Student: How does a binder grip a surface where greasy and aromatic side chains lie among lysines, arginines and glutamates? That is the problem at this site on protein D2-like from Diorhabda.

The target: MFLKTLAFGCYKAIIFLSRHVSWSEKGLVPDILEKPPPNVLKVKYPRATVKDGAIIPARYTKLAPKVIWDVDKKGTHYSLVMTDIDAPSRQKPFLREWHHWLVVNIPDNHFEKGDTLTEYIGAGPPKGTGLHRFVFLLLKQPNSISFPSYRISKTHYKGRPKFQTQTFIKKHNMEIYAGTFFEAEYDEFVDEVHKQIRLAEYLDLTKSQTF

The starting nanobody: QVQLQESGGGLVQAGGSLRLSCAASGGSAFELILAWFRQAPGKAREFAAGIFVFFGIADYEDSVKGRFTISRDNAKNTMYLQMNSLKPEDTAVYYCAAMVFTESPSPGVPTMTLYWGKGTQVTVSS

In silico complex, binder last:
């Protein structure tokens, strides 16, 4: 009994320290956060499980992943945000953060009951820009929040660049509860997704010809 | 506020070349989405060429592909359309357009605003 308790405590400390090294070694501390999220967020794609700093083929991220966490306190509402912090590249990230997914007012761990403000787009690192860091943050809300009725569809670019996660957290009095991240680079899946986004945006520009 | 001004239009014989410029003032304009549109007499305005900076790729309407080249120079806050091997059917008013970040009413979500130039006439004679 005593040895199992000590081994369990040591195991948790080793996991905690490993997360600190990964988030610092990959530069997310301090690039986007002052410290790693306090809890692990489980993110599962059909062909890959996200672990802090894992390299995942962009093509495996076509569809939204399953997102799993332990509820802090029953009756809590959560927000999930997924961002690319290296848009358009890590060397020159002038579109940081490009947000890929935003789901708000998730009651407890019932993700399907959340309100999607920004529809999911999979990892889309541009060709020749190297590895990008894709960050999932689960935010604990102080209460259910009335958000403006704007929505960003899965084919739309407008509104995604220069998302400011820390400003969003402060505005809504949220706190970072859990997180994880992966790295991905260009593959041919990216071309198809990018083309659809570009075509949709050019069409929107065409419709905005009123002088 | 951003303002866009086209220049470089005019009359040219078929087979000739023109270079259009679009200069921006009042702020940086060509860091997100930039495009050239054209409107021929009696026709709707149509997309001709565009750059989506995030993807680093230029797109062209099929009838101009290989003849037209869109480019930008951020230091000069200017974009260009090089038009080669011009045909009479290229006769149109050419408009530049840019999508620009503007002050956001909602913290954490910047606003993107579309700006248009006033247009420049290109006439290609037979």
């Amino acid at each position: 009994m005593f040895l199992k308790t000590l081994a369990f405590g040591c195991y948790k400390a080793i996991i905690f320290l490993s997360r600190h090294v990964s988030w610092s070694e990959k530069g997310l501390v301090p690039d986007i956060l002052e410290k790693p999220p306090p809890n692990v967020l489980k993110v599962k794609y059909p062909r890959a499980t996200v672990k802090d700093g894992a390299i995942i083929p962009a093509r495996y991220t076509k569809l939204a992943p399953k997102v799993i966490w332990d509820v802090d306190k029953k009756g809590t509402h959560y927000s999930l945000v997924m961002t690319d912090i290296d848009a358009p590249s890590r060397q020159k990230p002038f579109l940081r953060e490009w947000h890929h997914w935003l789901v708000v007012n998730i009651p407890d761990n019932h993700f399907e009951k959340g309100d999607t403000l920004t529809e999911y787009i999979g990892a889309g690192p541009p060709k020749g820009t190297g590895l990008h860091r894709f960050v999932f943050l689960l935010l604990k809300q102080p209460n259910s929040i009335s958000f403006p009725s704007y929505r960003i569809s899965k084919t739309h670019y407008k509104g995604r660049p220069k998302f400011q996660t820390q400003t969003f957290i402060k505005k809504h009095n949220m706190e970072i509860y859990a997180g994880t991240f992966f790295e991905a680079e260009y593959d041919e899946f990216v071309d198809e997704v990018h083309k659809q986004i570009r075509l949709a945006e050019y069409l929107d520009l065409t419709k905005s010809q009123t002088f | 506020q951003v303002q866009l001004q086209e220049s470089g239009g005019g009359l040219v014989q078929a087979g000739g070349s023109l270079r259009l410029s679009c200069a921006a003032s009042g702020g940086s304009a060509f860091e997100l989405i930039l495009a050239w549109f054209r409107q021929a007499p009696g026709k709707a305005r149509e997309f001709a060429a565009g750059i989506f900076v995030f993807f680093g790729i230029a797109d062209y309407e099929d009838s101009v592909k290989g003849r037209f080249t869109i480019s930008r120079d951020n230091a000069k806050n200017t974009m260009y359309l090089q038009m080669n091997s011009l045909k009479p059917e290229d006769t149109a008013v050419y408009y530049c357009a840019a999508m620009v970040f503007t002050e956001s009413p909602s913290p954490g979500v910047p606003t993107m605003t579309l700006y248009w130039g006033k247009g420049t006439q290109v006439t290609v004679s037979s």

Tutor: It has to cover the nonpolar parts while leaving charges with partners or water. Every complex here is a model, and every binding outcome a prediction drawn from it. Numbering runs sequentially along each chain, without an antibody scheme.

Student: The first round changes the nanobody's Phe54 to Leu in CDR2 and Pro107 to Glu in CDR3.

Tutor: The pair is predicted to be damaging. Phe54 rests against the target's Ala87, Pro88, Leu95, Pro126 and Tyr157, a largely nonpolar patch that leucine may cover less well. Pro107 only grazes the target. The variant has no reliable placement, so its contacts are unknown.

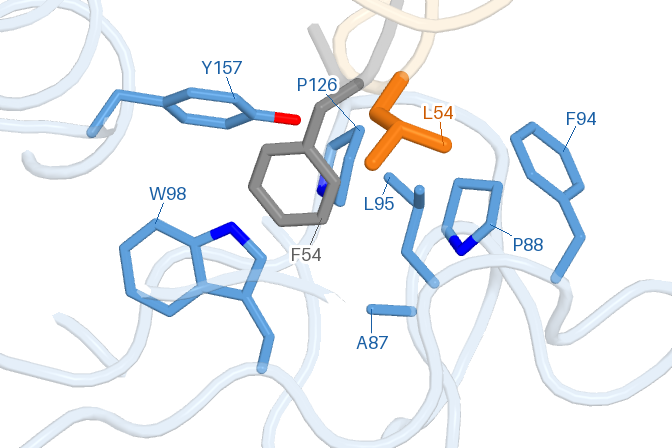
Phe54 to Leu, laid onto the earlier pose near target Pro88, Leu95 and Tyr157, with the old side chain gray, the new orange and target residues blue. The close-ups each come from a single predicted structure, whose polar contacts are dashed; the description keeps to bonds found in a majority of the models.

Student: What about Ile33 to Asn in CDR1, with Leu114 to Phe in CDR3?

Tutor: That is inferior by the score, with no dependable pose. Ile33 lies against target Tyr157 and Glu201, and Leu114 against Leu205 and Ser208. Added polarity at the first or bulk at the second could be responsible.

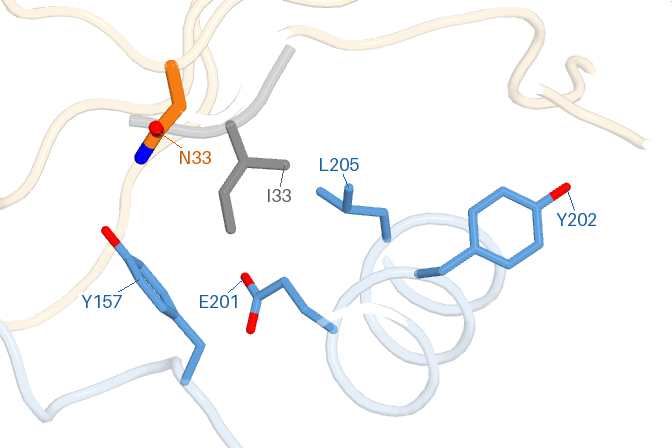
Ile33 to Asn, with target Tyr157 and Glu201.

Student: Next come Phe55 to Trp and Asp59 to Gly, both in CDR2.

Tutor: They are predicted to be damaging, and the docking is uncertain. Phe55 covers the target's helical His194, Ile197 and Arg198. Asp59 forms a salt bridge with Arg198 and a hydrogen bond with Tyr202, which glycine has no side chain to supply.

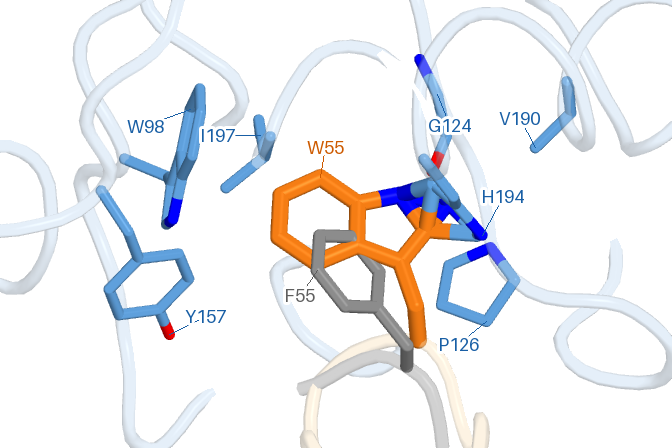
Phe55 to Trp, with target Tyr157, His194 and Ile197.

Student: And one substitution per CDR: Glu31 to Trp, Phe52 to Tyr and Phe101 to Tyr?

Tutor: Inferior by the score, again without a trustworthy pose. Glu31 merely brushes target Phe94, but Phe52 meets Tyr157, Arg198 and Glu201, and Phe101 meets Leu95, Pro161 and Lys162. The added hydroxyls may lack room or partners.

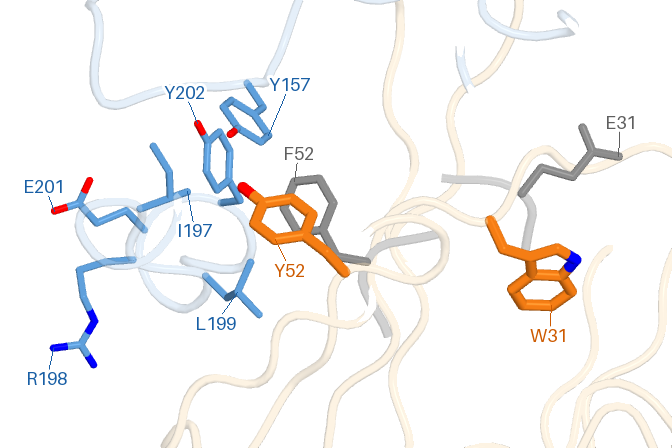
Phe52 to Tyr and Glu31 to Trp, with target Tyr157, Arg198 and Glu201.

Student: Then Leu32 to Arg, Ile51 to Val and Val109 to Leu, also one per CDR?

Tutor: These are predicted to be damaging and leave the placement unsettled. Leu32 and Ile51 make only glancing contact, while Val109 leans on target Phe163. The contacts don't reveal the cause.

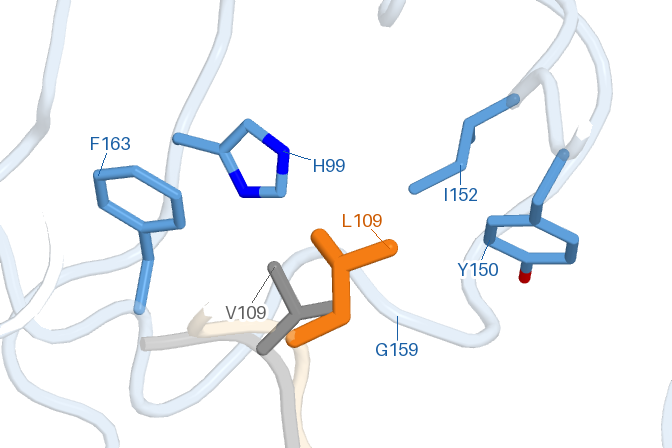
Val109 to Leu, with target Gly159 and Phe163.

Student: How about Gly50 to Ser in CDR2 and Ser106 to Arg in CDR3?

Tutor: The variant is inferior by the score and has no convincing pose. Gly50 just reaches target Tyr202 and Ser106 has no lasting partner, so the contacts explain little.

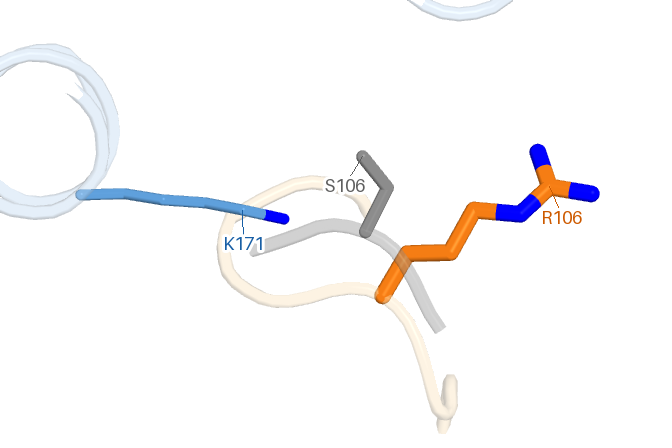
Ser106 to Arg, with target Lys171.

Student: What of Pro107 to Arg and Gly108 to Tyr, neighbors in CDR3?

Tutor: They are predicted to be strongly advantageous, and this becomes the best design so far. Gly108 offered just a backbone hydrogen bond to target Gln164. Tyr108 keeps it and lays its ring against Phe163, Gln164, Thr167, Phe168 and Lys171. Arg107 makes only light contact, like the proline. The newly covered surface probably explains the gain, though the substitutions are not separated.

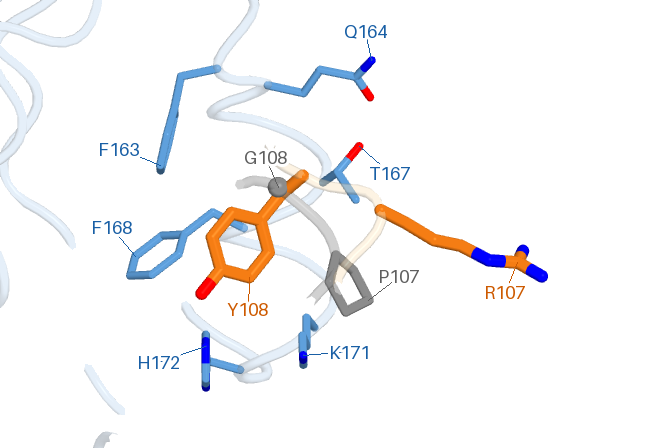
Gly108 to Tyr and Pro107 to Arg, with target Phe163, Gln164, Phe168 and Lys171.

Student: Building on that, Phe55 to Ser, with Met112 to Glu and Leu114 to Ala in CDR3?

Tutor: Far inferior by the score, with no credible pose. Met112 lies along target Tyr157, Lys158 and Pro161, Leu114 on Leu205, and Phe55 on the helix around Ile197. Stripping three hydrophobic side chains at once plausibly costs too much.

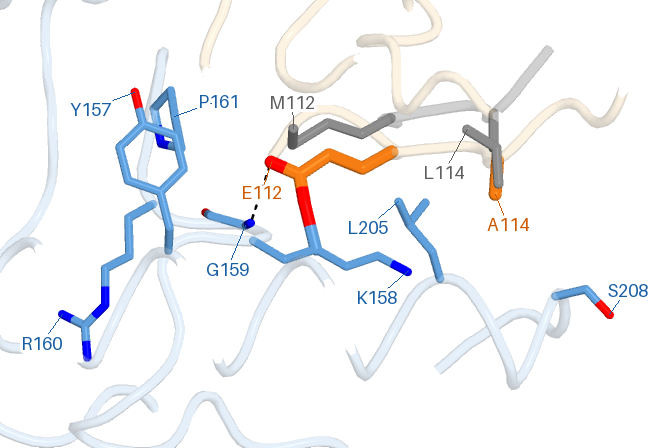
Met112 to Glu and Leu114 to Ala, with target Tyr157, Lys158 and Leu205.

Student: Now Ile57 to Ser in CDR2, plus Met99 to Arg and Val109 to Gly in CDR3.

Tutor: The trio is predicted to be advantageous and is carried forward. Ser57 hydrogen-bonds to target Arg198, where isoleucine simply rested. Met99 hardly reached Glu201, whereas Arg99 makes a salt bridge to it, despite the like charge of nearby Lys158. Gly109 gives up valine's contacts with Gly159 and Phe163, while the binder's Tyr108 gains a hydrogen bond to His172. The new polar pairings may outweigh the lost packing.

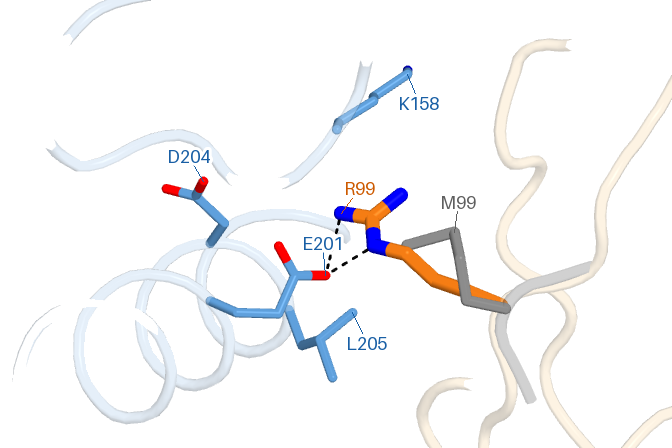
Met99 to Arg, with target Lys158, Glu201 and Leu205.

Student: What happens with Phe52 to Trp and Tyr108 to Ile?

Tutor: That combination is inferior by the score. Trp52 adds contact with target Ile197 and a hydrogen bond to Tyr202. Ile108, however, loses Phe163 and the hydrogen bonds to Gln164 and His172, which seems the likelier cause.

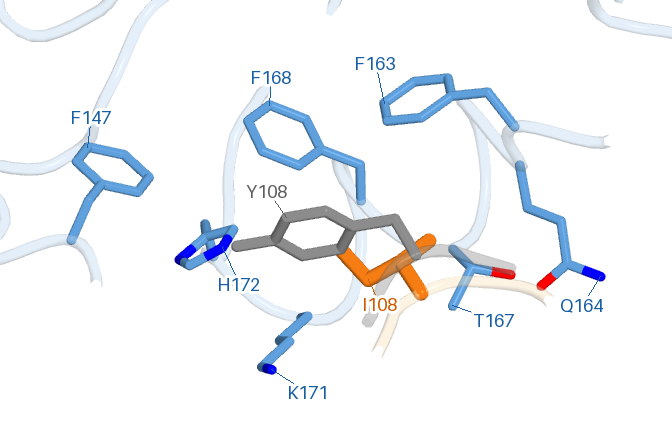
Tyr108 to Ile, with target Phe163, Gln164 and His172.

Student: And Phe55 to Asn with Arg107 to Gln?

Tutor: They are predicted to be tolerated, about level with the best design so far, which stays. Asn55 keeps only a trace of contact with target His194, and Gln107 drops the hydrogen bond that Arg107 has by now formed with Tyr150. The binder's Ile51 gains a backbone hydrogen bond to Tyr202, perhaps compensating. Neither original side chain looks essential.

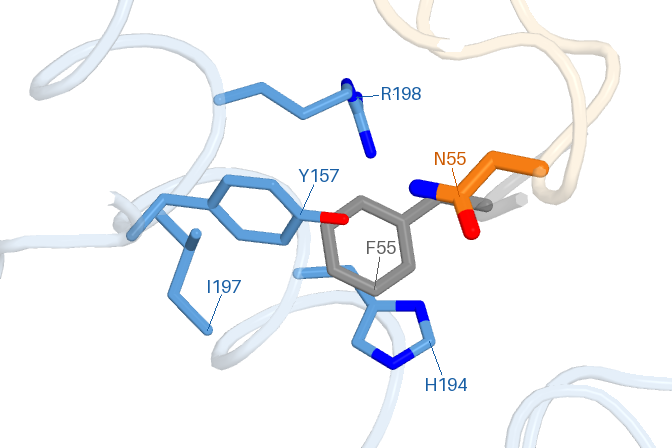
Phe55 to Asn, with target His194, Ile197 and Arg198.

Student: Next, Phe30 to Asp in CDR1, Ser57 to Thr and Tyr108 to Val.

Tutor: The set is predicted to be damaging, despite new salt bridges from Asp30 to target Lys162 and from the binder's Arg99 to Asp204. Thr57 loses the hydrogen bond to Arg198, and Val108 loses Phe163, Lys171 and His172. As with isoleucine, a branched aliphatic side chain seems unable to replace the ring.

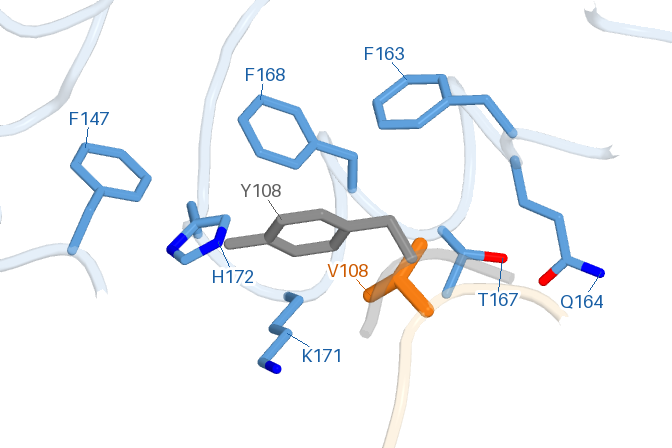
Tyr108 to Val, with target Phe163, Phe168 and His172.

Student: How do Asp59 to Ile and, in CDR3, Thr111 to Asp fare?

Tutor: They are inferior by the score. Ile59 still touches target Arg198 and Tyr202, but forms neither the salt bridge nor the hydrogen bond. Asp111 gains a salt bridge to Lys158, apparently too little to compensate.

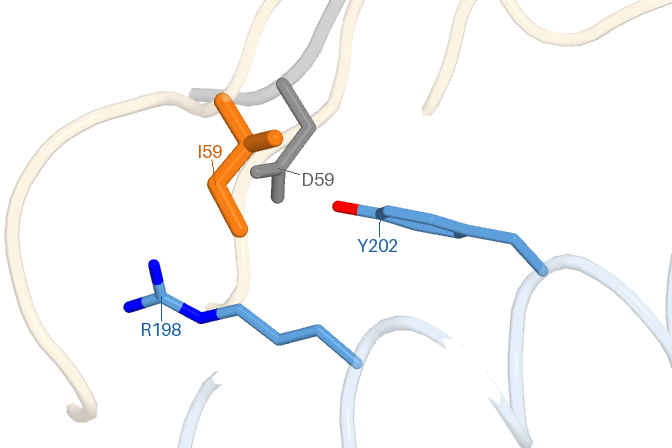
Asp59 to Ile, with target Arg198 and Tyr202.

Student: What about Phe52 to Trp together with Phe55 to Leu?

Tutor: This pair is superior by the score and becomes the best design so far. Trp52 again reaches target Ile197 and hydrogen-bonds to Tyr202. Leu55 leaves Tyr157, Ile197 and Arg198, keeping His194 and adding Pro126. The smaller neighbor may make room for the indole, and the result suggests that the earlier setback with Trp52 came from losing Tyr108.

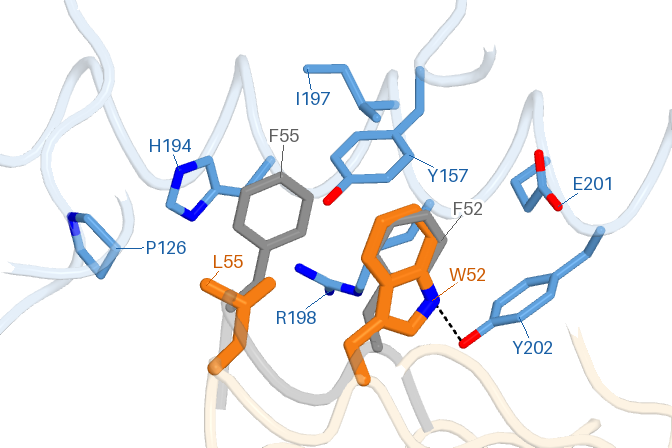
Phe52 to Trp and Phe55 to Leu, with target Pro126, His194, Ile197 and Tyr202.

Student: And Ile33 to Asp and Ala35 to Glu in CDR1, with Phe54 to His?

Tutor: Those are predicted to be severely damaging, and no reliable pose emerges. Asp33 would put an acid by target Glu201, Glu35 a charge near Leu205, and His54 a polar ring against Pro88 and Leu95. Any of these mismatches could contribute.

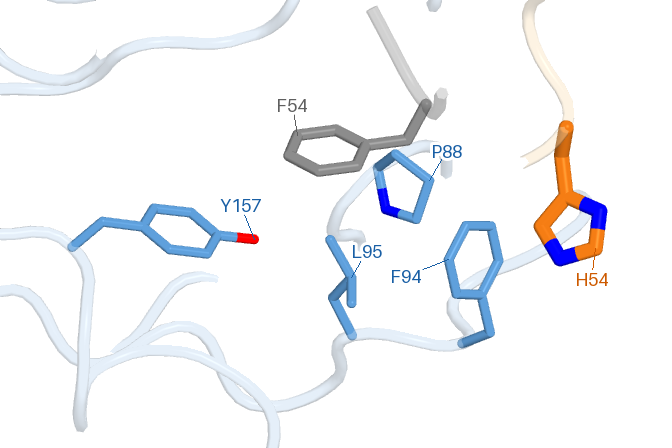
Phe54 to His, laid onto the earlier pose near target Pro88, Leu95 and Tyr157.

Student: What about Asp59 to Gly, Tyr108 to Gly and Leu114 to Val?

Tutor: Far inferior by the score, with the placement in doubt. The substitutions remove the salt bridge to target Arg198, delete the ring beside Phe163 and Phe168, and shorten the side chain on Leu205. The losses probably add up.

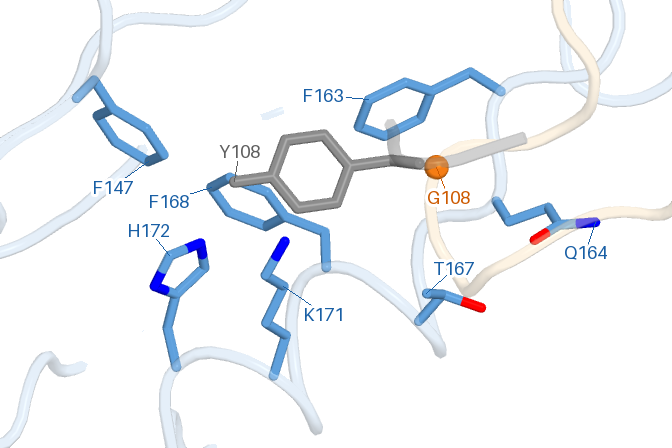
Tyr108 to Gly, laid onto the earlier pose near target Phe163, Phe168 and His172.

Student: So which design is best overall?

Tutor: The one carrying Trp52, Leu55, Ser57, Arg99, Arg107, Tyr108 and Gly109. It is far superior to the start by the score, with a confidently modelled interface.

Its sequence: QVQLQESGGGLVQAGGSLRLSCAASGGSAFELILAWFRQAPGKAREFAAGIWVFLGSADYEDSVKGRFTISRDNAKNTMYLQMNSLKPEDTAVYYCAARVFTESPSRYGPTMTLYWGKGTQVTVSS

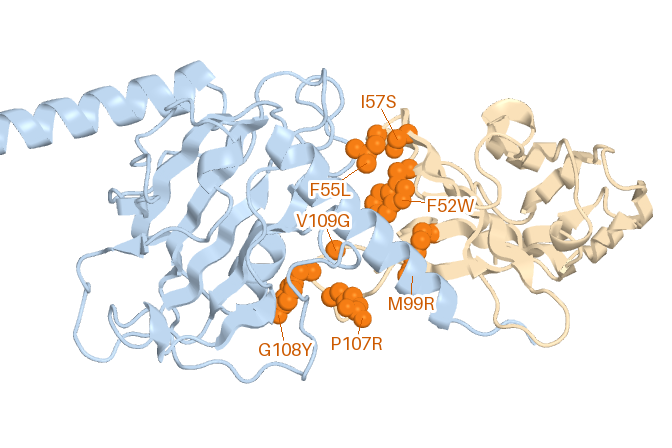
The final complex, with the target pale blue, the binder pale orange and the changed side chains as orange spheres.

Student: What does this target want from a binder?

Tutor: The predictions favor aromatic anchors flanked by matched charges. On the binder, that means Tyr108 against target Phe163, Phe168 and His172, and Trp52 between Tyr157 and the helix bearing Ile197 and Tyr202. Asp59 pairs with target Arg198, and Arg99 with Glu201. The binder's Ile33, Phe54, Phe101, Met112 and Leu114 supply hydrophobic cover, helped by framework Phe37, Phe47 and Trp116, while positions 55 and 107 look more forgiving.

They disfavor shrinking Tyr108, removing the acid at 59, and putting charges in place of that hydrophobic cover, and extra salt bridges elsewhere do not appear to repay such losses. Since the substitutions always come in groups, each single preference remains an inference.